Scientist: The target is a HicB family protein from Pseudolysinimonas, possibly one domain of it. HicB proteins are best known as antitoxins that partner HicA toxins. The binder is a 67-residue minibinder. These are the starting sequences.
Target: MAIDVKGYSYFIERGDDKRWVATVAEYPELRGVSRIHNRALNELYAAVEAEVLRRYHAGEPIPAPPKKQPNLLKTLGLT
Starting binder: SPAAAAFEFVLVQLALYGFNYNPELSLEENARRLREALRKQGIFSEKDIEMIVGKFERDYRRMKAAQ

Modelled complex:
Amino acid sequence: MAIDVKGYSYFIERGDDKRWVATVAEYPELRGVSRIHNRALNELYAAVEAEVLRRYHAGEPIPAPPKKQPNLLKTLGLT
Amino acid sequence: SPAAAAFEFVLVQLALYGFNYNPELSLEENARRLREALRKQGIFSEKDIEMIVGKFERDYRRMKAAQ
């Protein structure tokens, strides 16, 4: 099972070295990097999920995703 | 335990929607607070809210039975 973290403010661009670099505004220390576009994003999604879980267990603030995902029922296995 | 892990997944996911589970409160009070949090999001029908609350309650009960 994976936490749906896709509501955060993602940005992806191709750097000068032909690598895709994915970043997310709410977790500015995290990034995903790959020559393959979808892999850079998926690396970042995994990093954000891990950071959300770390903060949850630590009792640290977790920012609300600004883009609410209407798929909560699907994520919980209800559809 | 698998039941505890399943419940934690639900709790973390619901935290992103503004629900802060309180283990010191009863299941009924947590369920009321969950409904309120989901209504505040403004994107869920009452039917969808009750499906989500039902999932929360079922996973809570499984976690408690496994203790």
Where does the binder sit?

Colleague: On a largely nonpolar surface of the target: its first residues, Met1 to Asp4; a helix carrying Leu53, Tyr56 and His57; a loop with Pro65 and Gln69; and a second helix with Leu72, Leu73 and Leu76, trailing into Leu78. The binder's first helix does most of the work. Its Phe9 and Val12 cover nonpolar residues, Leu16 meets Pro65, and Glu8, Gln13 and Tyr17 add hydrogen bonds. Its third helix lies along Leu72 to Leu78. Both the structures and the binding outcomes here are computed from models of the complex, not measured.

Scientist: Take A6F/V10L, two changes on the binder's first helix. How does predicted binding shift, if at all?

Colleague: It shifts downward. Ala6 only grazes the target's Met1, and Phe6 covers it properly; Leu10 likewise gains a firm contact with the target's Leu76. But the binder's Gln13 loses its own packing against Leu76. Larger nonpolar side chains do find partners here, yet the prediction is worse, and the contacts don't fully explain why. The parent stays as it is.

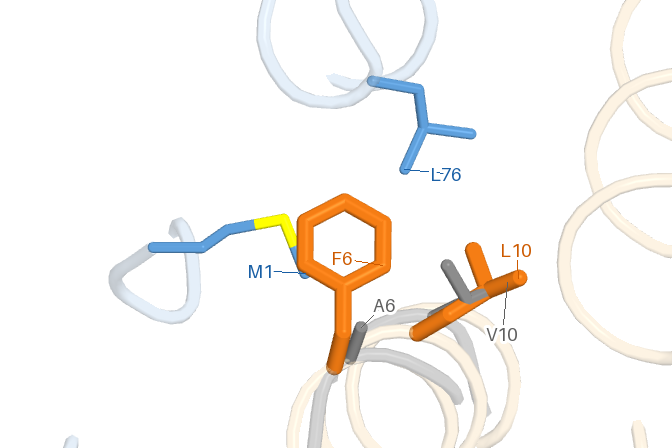
Close-up of A6F/V10L with the old side chains in gray, the new ones in orange and the target's Met1 and Leu76 in blue. Here and below, any dashes link polar atoms that lie close in one sampled model; the text counts only contacts that most of the models share.

Scientist: Next, Q13L/Y17R, on the same helix. Classify the predicted effect on binding: increased, decreased or unchanged?

Colleague: Decreased, and by a large margin. In the parent, Gln13 hydrogen-bonds to the backbone of the target's Asp4 and lies against Leu72, Thr75 and Leu76; Leu13 keeps only Thr75. Tyr17 gives up a hydrogen bond to Gln69's backbone, and Arg17 touches its surroundings only lightly. Probably the lost polar contacts matter, since Leu cannot replace Gln's hydrogen bond, but the pair doesn't separate the two changes.

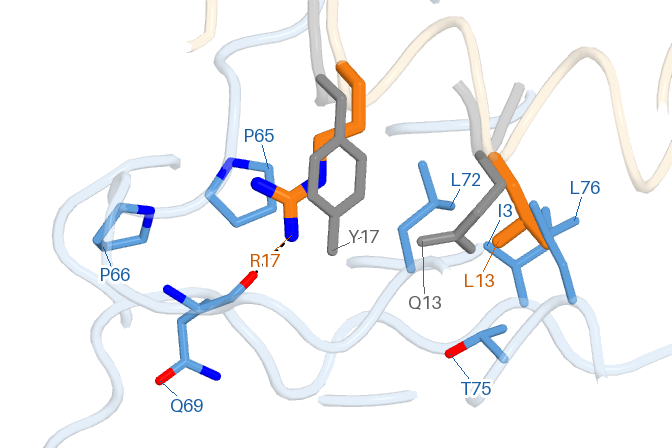
Close-up of Q13L/Y17R, with the target's Ile3, Pro65, Gln69, Leu72, Thr75 and Leu76 among the residues drawn.

Scientist: Now L16E/K55E, one change on the first helix and one on the third. Is this variant likely to gain or lose affinity?

Colleague: Likely to lose affinity, heavily. In the parent, Leu16 rests on the target's Pro65 and Lys55 on its Leu78. The variant has no dependable modelled placement, so its new contacts can't be read. A plausible reason is that Glu16 puts a charge where a nonpolar side chain met proline, though K55E may contribute too.

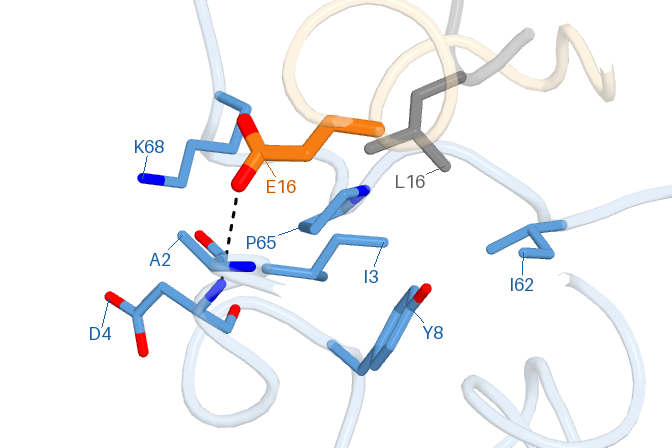
Close-up of L16E, with the target's Ile3, Tyr8, Ile62, Pro65 and Lys68 among the residues drawn.

Scientist: Will D48E/I52V, both on the third helix, let the binder engage the target more strongly?

Colleague: No, about as strongly, by prediction. Glu48 still lies against the target's Leu73, as Asp48 does, and Val52 keeps all of Ile52's partners: Leu72, Leu73 and Leu76. The binder's Leu14 also picks up Leu72. Both changes are conservative, keeping the charge at one position and a branched nonpolar side chain at the other, which fits the flat result. With no gain, neither is carried forward.

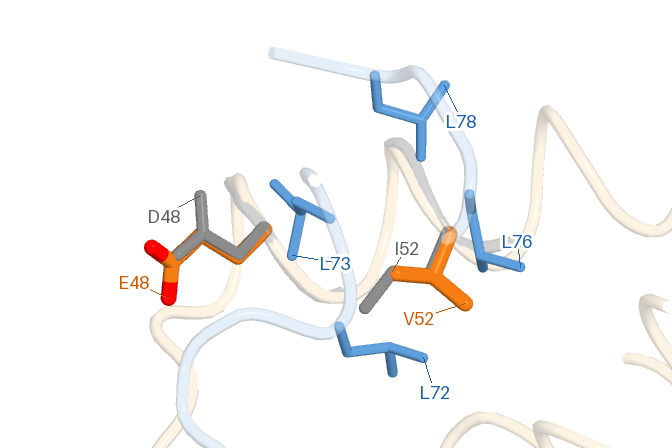
Close-up of D48E/I52V, with the target's Leu72, Leu73, Leu76 and Leu78 drawn.

Scientist: What about L16M/M51I? Does it raise, lower or preserve predicted binding?

Colleague: It lowers it. Met16 leaves Pro65 and reaches instead to the target's Val5, Tyr8, Val52 and Ile62. Ile51 keeps Leu78 but drops Leu73. Elsewhere the binder's Phe9, Tyr17 and Phe44 gain nonpolar contacts, while Glu8 loses His57 entirely and Tyr17 loses its hydrogen bond to Gln69's backbone. The likely cost is those polar contacts, which the extra packing doesn't seem to repay.

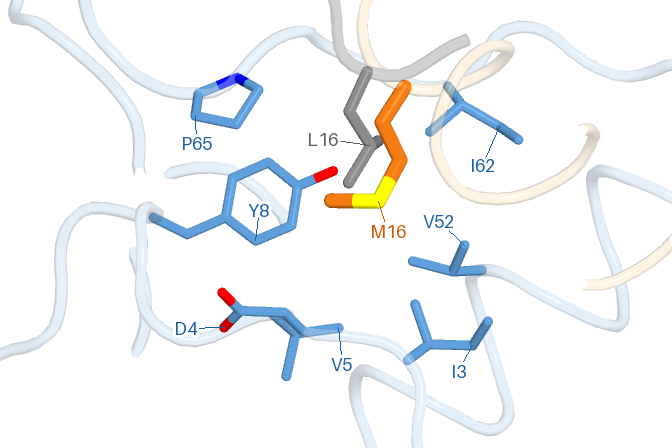
Close-up of L16M, with the target's Val5, Tyr8, Val52, Ile62 and Pro65 among the residues drawn.

Scientist: Consider V12M/Q13I, neighbours on the first helix. How does binding shift in the prediction?

Colleague: It shifts sharply downward. Val12 normally sits among the target's Ile3, Leu53 and Tyr56, beside Gln13 with its hydrogen bond to Asp4's backbone. With both changed, the model finds no reliable pose, so there are no new contacts to interpret. Ile13 cannot make Gln's side-chain hydrogen bond, which may be part of the problem; what Met12 contributes is unclear.

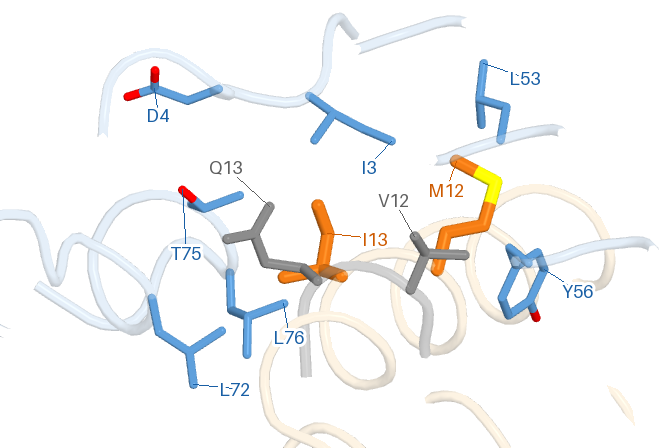
Close-up of V12M/Q13I, with the target's Ile3, Asp4, Leu53, Tyr56, Leu72 and Leu76 among the residues drawn.

Scientist: And E8D/K55E, which shortens one acidic side chain and reverses a charge elsewhere? Increased, decreased or unchanged?

Colleague: Decreased, according to the prediction. Glu8 both hydrogen-bonds to and lies against the target's His57. Asp8 has only light contact with Tyr56 and His57. Glu55 still covers Leu78, as Lys55 does. The visible loss is therefore at position 8, where Asp is probably too short to hold His57, but K55E can't be ruled out as a contributor.

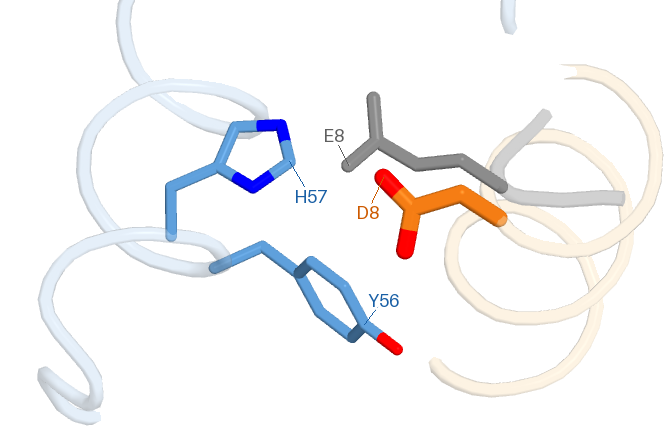
Close-up of E8D, with the target's Tyr56 and His57 drawn.

Scientist: Assess Q13I/D48E. Is affinity likely to rise or fall?

Colleague: Likely to fall. Ile13 retains Leu76 but gives up Leu72, Thr75 and the hydrogen bond to Asp4's backbone. Glu48 keeps Leu73 and adds a salt bridge with the target's Lys68. The binder's Glu8 also loses its packing against His57. The new salt bridge evidently doesn't rescue the variant, and the missing hydrogen bond at position 13 is a reasonable suspect.

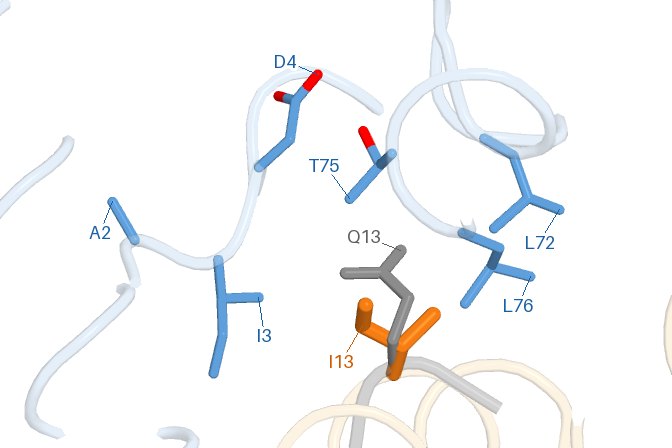
Close-up of Q13I, with the target's Ile3, Asp4, Leu72, Thr75 and Leu76 among the residues drawn.

Scientist: Will V12W/I52V engage the target more strongly?

Colleague: No, far less strongly, in the prediction. Trp12 touches the same target residues as Val12: Ile3, Leu53 and Tyr56. Around it, though, Glu8 loses its packing on His57, Phe9 loses Ala2 and Gln13 loses Leu72. Val52 holds Leu72 and Leu73 but not Leu76. Trp is much bulkier than Val, so it may be disturbing its neighbours, although the two changes aren't separated.

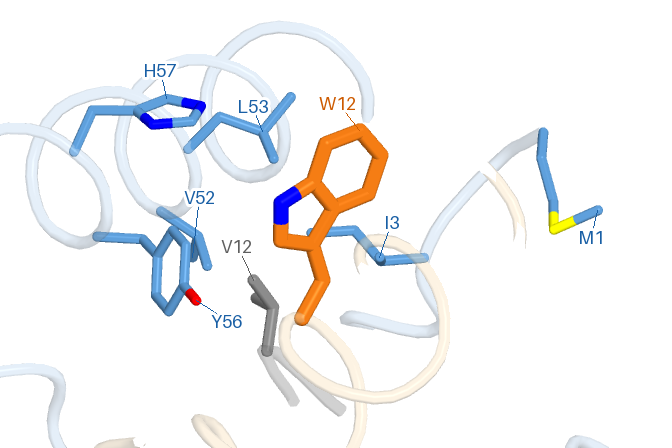
Close-up of V12W, with the target's Ile3, Leu53, Tyr56 and His57 among the residues drawn.

Scientist: Then L38I/I52V, on the second and third helices. Does it raise, lower or preserve binding?

Colleague: It raises it, by prediction. Position 38 only brushes the target's Leu72, with Leu or with Ile. Val52 keeps Leu72, Leu73 and Leu76, exactly as Ile52 does. The binder's Leu14 gains Leu72 while Gln13 loses it. These contacts hardly account for an improvement, and the pair gives no way to assign credit. Both changes are carried forward, so the parent now has Ile38 and Val52.

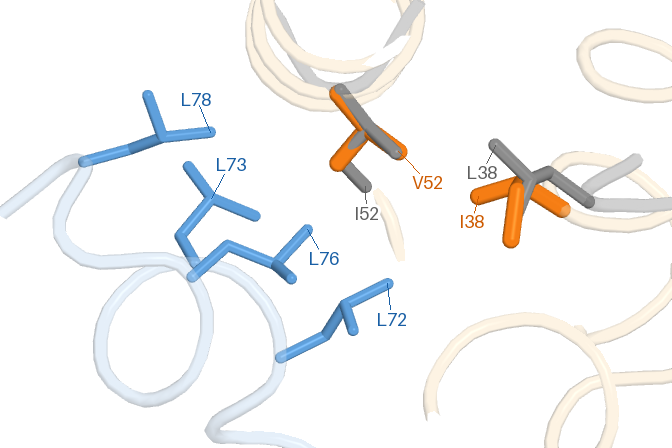
Close-up of L38I/I52V, with the target's Leu72, Leu73, Leu76 and Leu78 drawn.

Scientist: On that new parent, try E8Y/K55F, which puts aromatics at both positions. How does predicted binding shift?

Colleague: It shifts downward, by a lot. Glu8's hydrogen bond and packing with His57 disappear, and the binder's Tyr8 lies against the target's Trp20 instead, outside the original contact area. Phe55 does well locally, covering Leu76 as well as Leu78. Phe9 loses Ala2. More aromatic surface doesn't compensate here; losing the acidic partner for His57 is one likely reason.

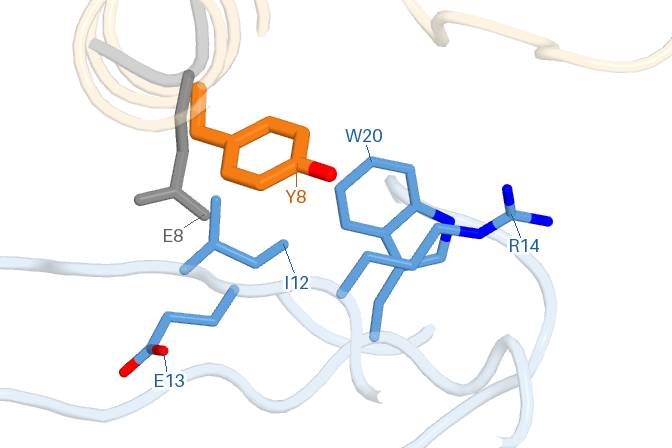
Close-up of E8Y, the old binder laid onto the new pose, with the target's Ile12, Glu13, Arg14 and Trp20 drawn.

Scientist: Classify Q13N/D48S, two changes to smaller polar side chains.

Colleague: Decreased, in the prediction. Asn13 hydrogen-bonds to the backbones of the target's Ala2 and Asp4 and stays against Ile3, but it no longer covers Thr75 or Leu76. Ser48 still meets Leu73. Val10 gains Leu76, while Val12 loses Leu53. Asn keeps Gln's amide on a shorter side chain, so lost reach is a sensible explanation, with D48S as a possible second cause.

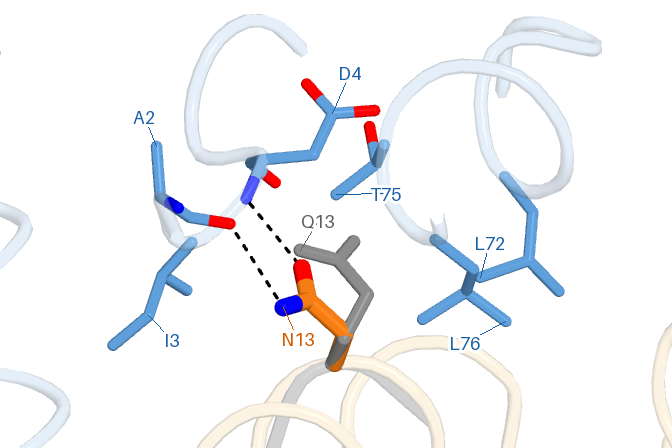
Close-up of Q13N, with the target's Ala2, Ile3, Asp4, Thr75 and Leu76 among the residues drawn.

Scientist: What of Q41Y/I43M, at the end of the second helix and in the loop after it? Likely to gain or lose affinity?

Colleague: Likely to gain affinity. Gln41 scarcely touches the target's Lys68. Tyr41 lies against it, hydrogen-bonds to it through its own backbone, and uses its side chain to hydrogen-bond to Gln69's backbone. Met43 keeps Ile43's contact with Lys68 and adds Pro70. Tyr offers both an aromatic face and a hydroxyl, which plausibly suits this loop, but the two changes share the credit. Both are carried forward, so the parent now has Tyr41 and Met43 alongside Ile38 and Val52.

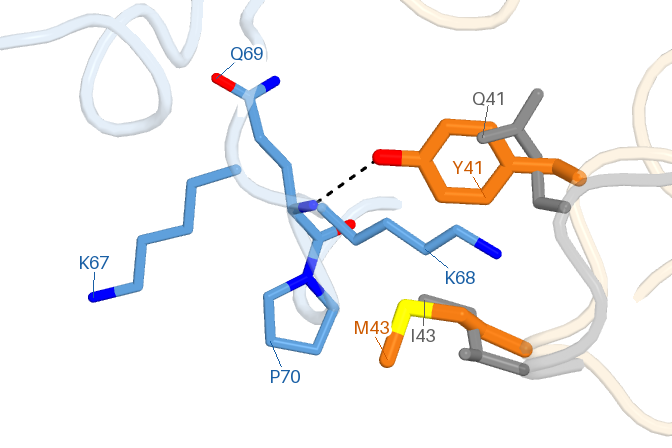
Close-up of Q41Y/I43M, with the target's Lys67, Lys68, Gln69 and Pro70 drawn.

Scientist: Will A15H/M43D strengthen the engagement?

Colleague: No, the prediction is much weaker. Ala15 is a small residue that lightly touches the target's Tyr56, and Met43 covers Lys68 and Pro70. The variant has no trustworthy pose, so the contacts can't show which change does the harm. His15 is bulkier than Ala, and Asp43 gives up a nonpolar side chain; either could matter. An acid near Lys68 might look attractive on charge alone, but it brings no predicted benefit in this pair.

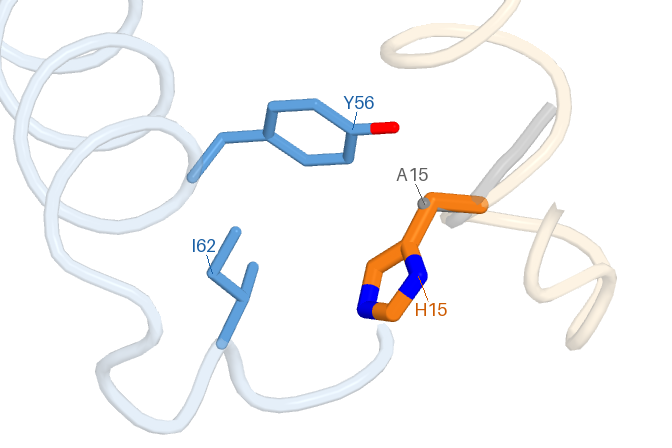
Close-up of A15H, the variant laid onto the earlier design's pose, with the target's Tyr56 and Ile62 drawn.

Scientist: Does Q13N/Y17L raise, lower or preserve binding?

Colleague: It lowers it severely, by prediction. Asn13 now makes only glancing contacts, with no hydrogen bond to Asp4's backbone. Leu17 keeps Leu72 but loses Gln69, including the hydrogen bond to its backbone. Glu8's packing on His57, Phe9's on Ile3 and Val12's on Leu53 go as well. Leu has no polar group to replace Tyr's hydroxyl, which probably contributes, together with the shorter side chain at 13.

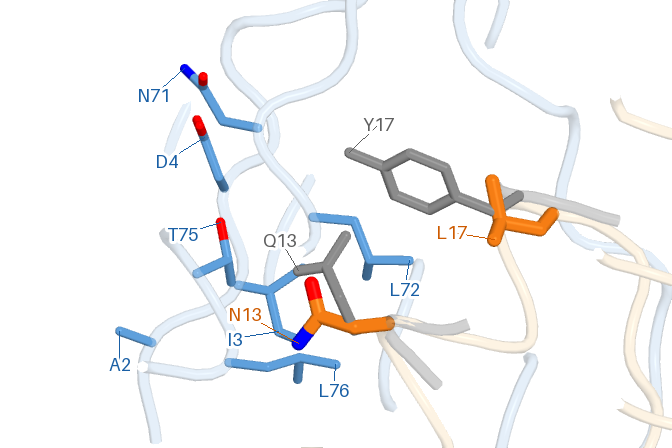
Close-up of Q13N/Y17L, with the target's Ile3, Asp4, Leu72, Thr75 and Leu76 among the residues drawn.

Scientist: And Q13K/Y41R, which adds two positive charges? Which way does binding shift?

Colleague: Strongly downward in the prediction. Gln13's hydrogen bond and packing, and Tyr41's contacts with Lys68 and Gln69, are what the parent has at stake. No dependable pose emerges for the variant, so their replacements can't be described. Arg41 would bring a positive charge towards the target's Lys68, a likely source of repulsion, but Lys13 may be just as damaging.

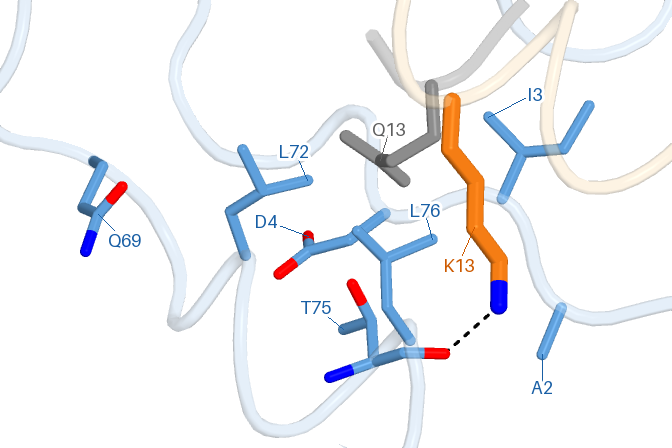
Close-up of Q13K, with the target's Ile3, Asp4, Leu72, Thr75 and Leu76 among the residues drawn.

Scientist: Classify V10M/L16N.

Colleague: Decreased, and greatly, as modelled. Met10 firms up a light contact with Leu76, but Asn16 has no lasting contact with the target, where Leu16 covers Pro65. The whole pose shifts: Glu8 loses His57 altogether, and Phe9 trades Ile3 for Thr75. A polar side chain is probably a poor substitute for Leu at position 16, though V10M changes at the same time.

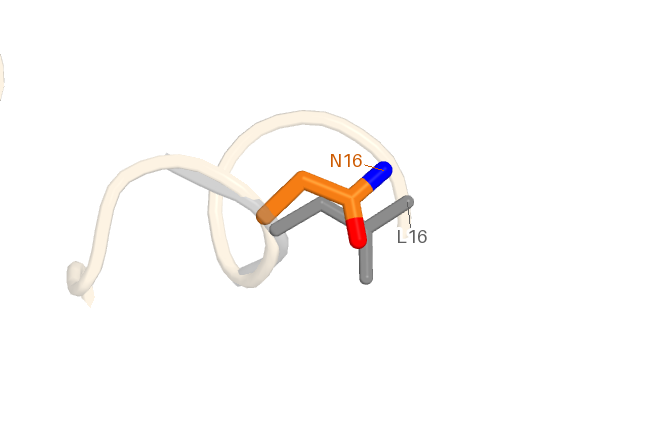
Close-up of L16N, the old binder laid onto the new pose, with no target residue near enough to be drawn.

Scientist: Assess F9Y/Y17L, which adds a hydroxyl at one position and removes one at the other.

Colleague: Likely to lose affinity. Tyr9 holds the same partners as Phe9: Met1, Ala2 and Ile3. Leu17 loses both the hydrogen bond to and the packing on Gln69, and only skims Leu72. Lys55 gains Leu76, while Gln13 loses its packing on Asp4. The visible damage centres on position 17, where the missing hydroxyl is a likely reason, but F9Y isn't cleared.

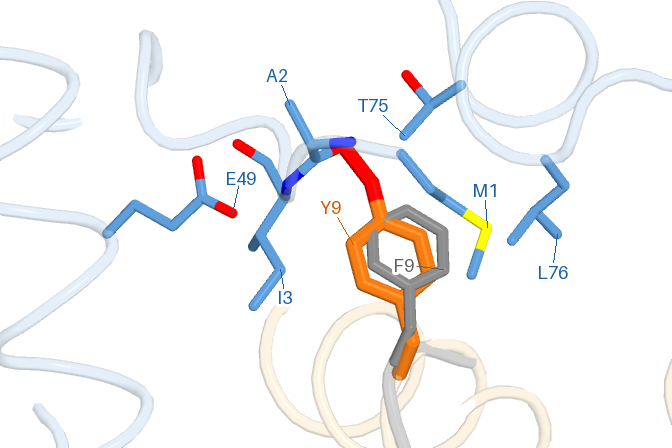
Close-up of F9Y, with the target's Met1, Ala2, Ile3 and Thr75 among the residues drawn.

Scientist: So which design stands as the overall best?

Colleague: The parent carrying L38I, I52V, Q41Y and I43M. It is predicted to bind far better than the starting design, with a confidently modelled interface.
Final binder: SPAAAAFEFVLVQLALYGFNYNPELSLEENARRLREAIRKYGMFSEKDIEMVVGKFERDYRRMKAAQ

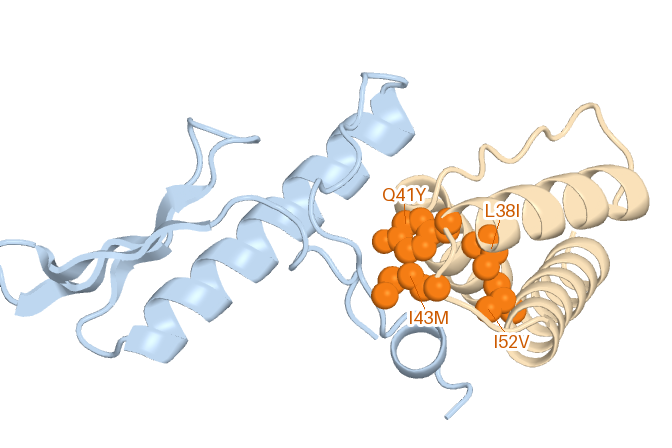
The whole final complex, with the target in pale blue, the binder in pale orange and the side chains that differ from the start as orange spheres.

Scientist: What does this target want from a binder, then?

Colleague: The predictions favor a first helix that mixes nonpolar packing with a few well-placed polar groups. Position 8 favors Glu, long enough to reach His57; Asp and Tyr both come out worse in their pairs. Position 9 suits an aromatic against Met1, Ala2 and Ile3, with Phe kept and Tyr unresolved. Position 12 favors compact Val over Met or Trp. Position 13 favors Gln, which combines reach with a hydrogen bond to Asp4's backbone; Leu, Ile, Asn and Lys all sit in weaker variants. Position 16 favors Leu against Pro65, over Glu, Asn or Met. Position 17 favors Tyr, bonded to Gln69's backbone, over Leu or Arg.

Scientist: And beyond that helix?

Colleague: Tyr41 and Met43 together suit the Lys68 to Pro70 loop. On the third helix, an acid at 48 and Ile or Val at 52 keep contact with the leucines, while Met51 and Lys55 are best left alone, since their replacements appear only in weaker variants. What to avoid is charge in place of nonpolar contacts, extra positive charge near Lys68, and packing bought by giving up the bonds to His57, Asp4 or Gln69. Every change was made in a pair, so these are leanings about single positions, not proofs.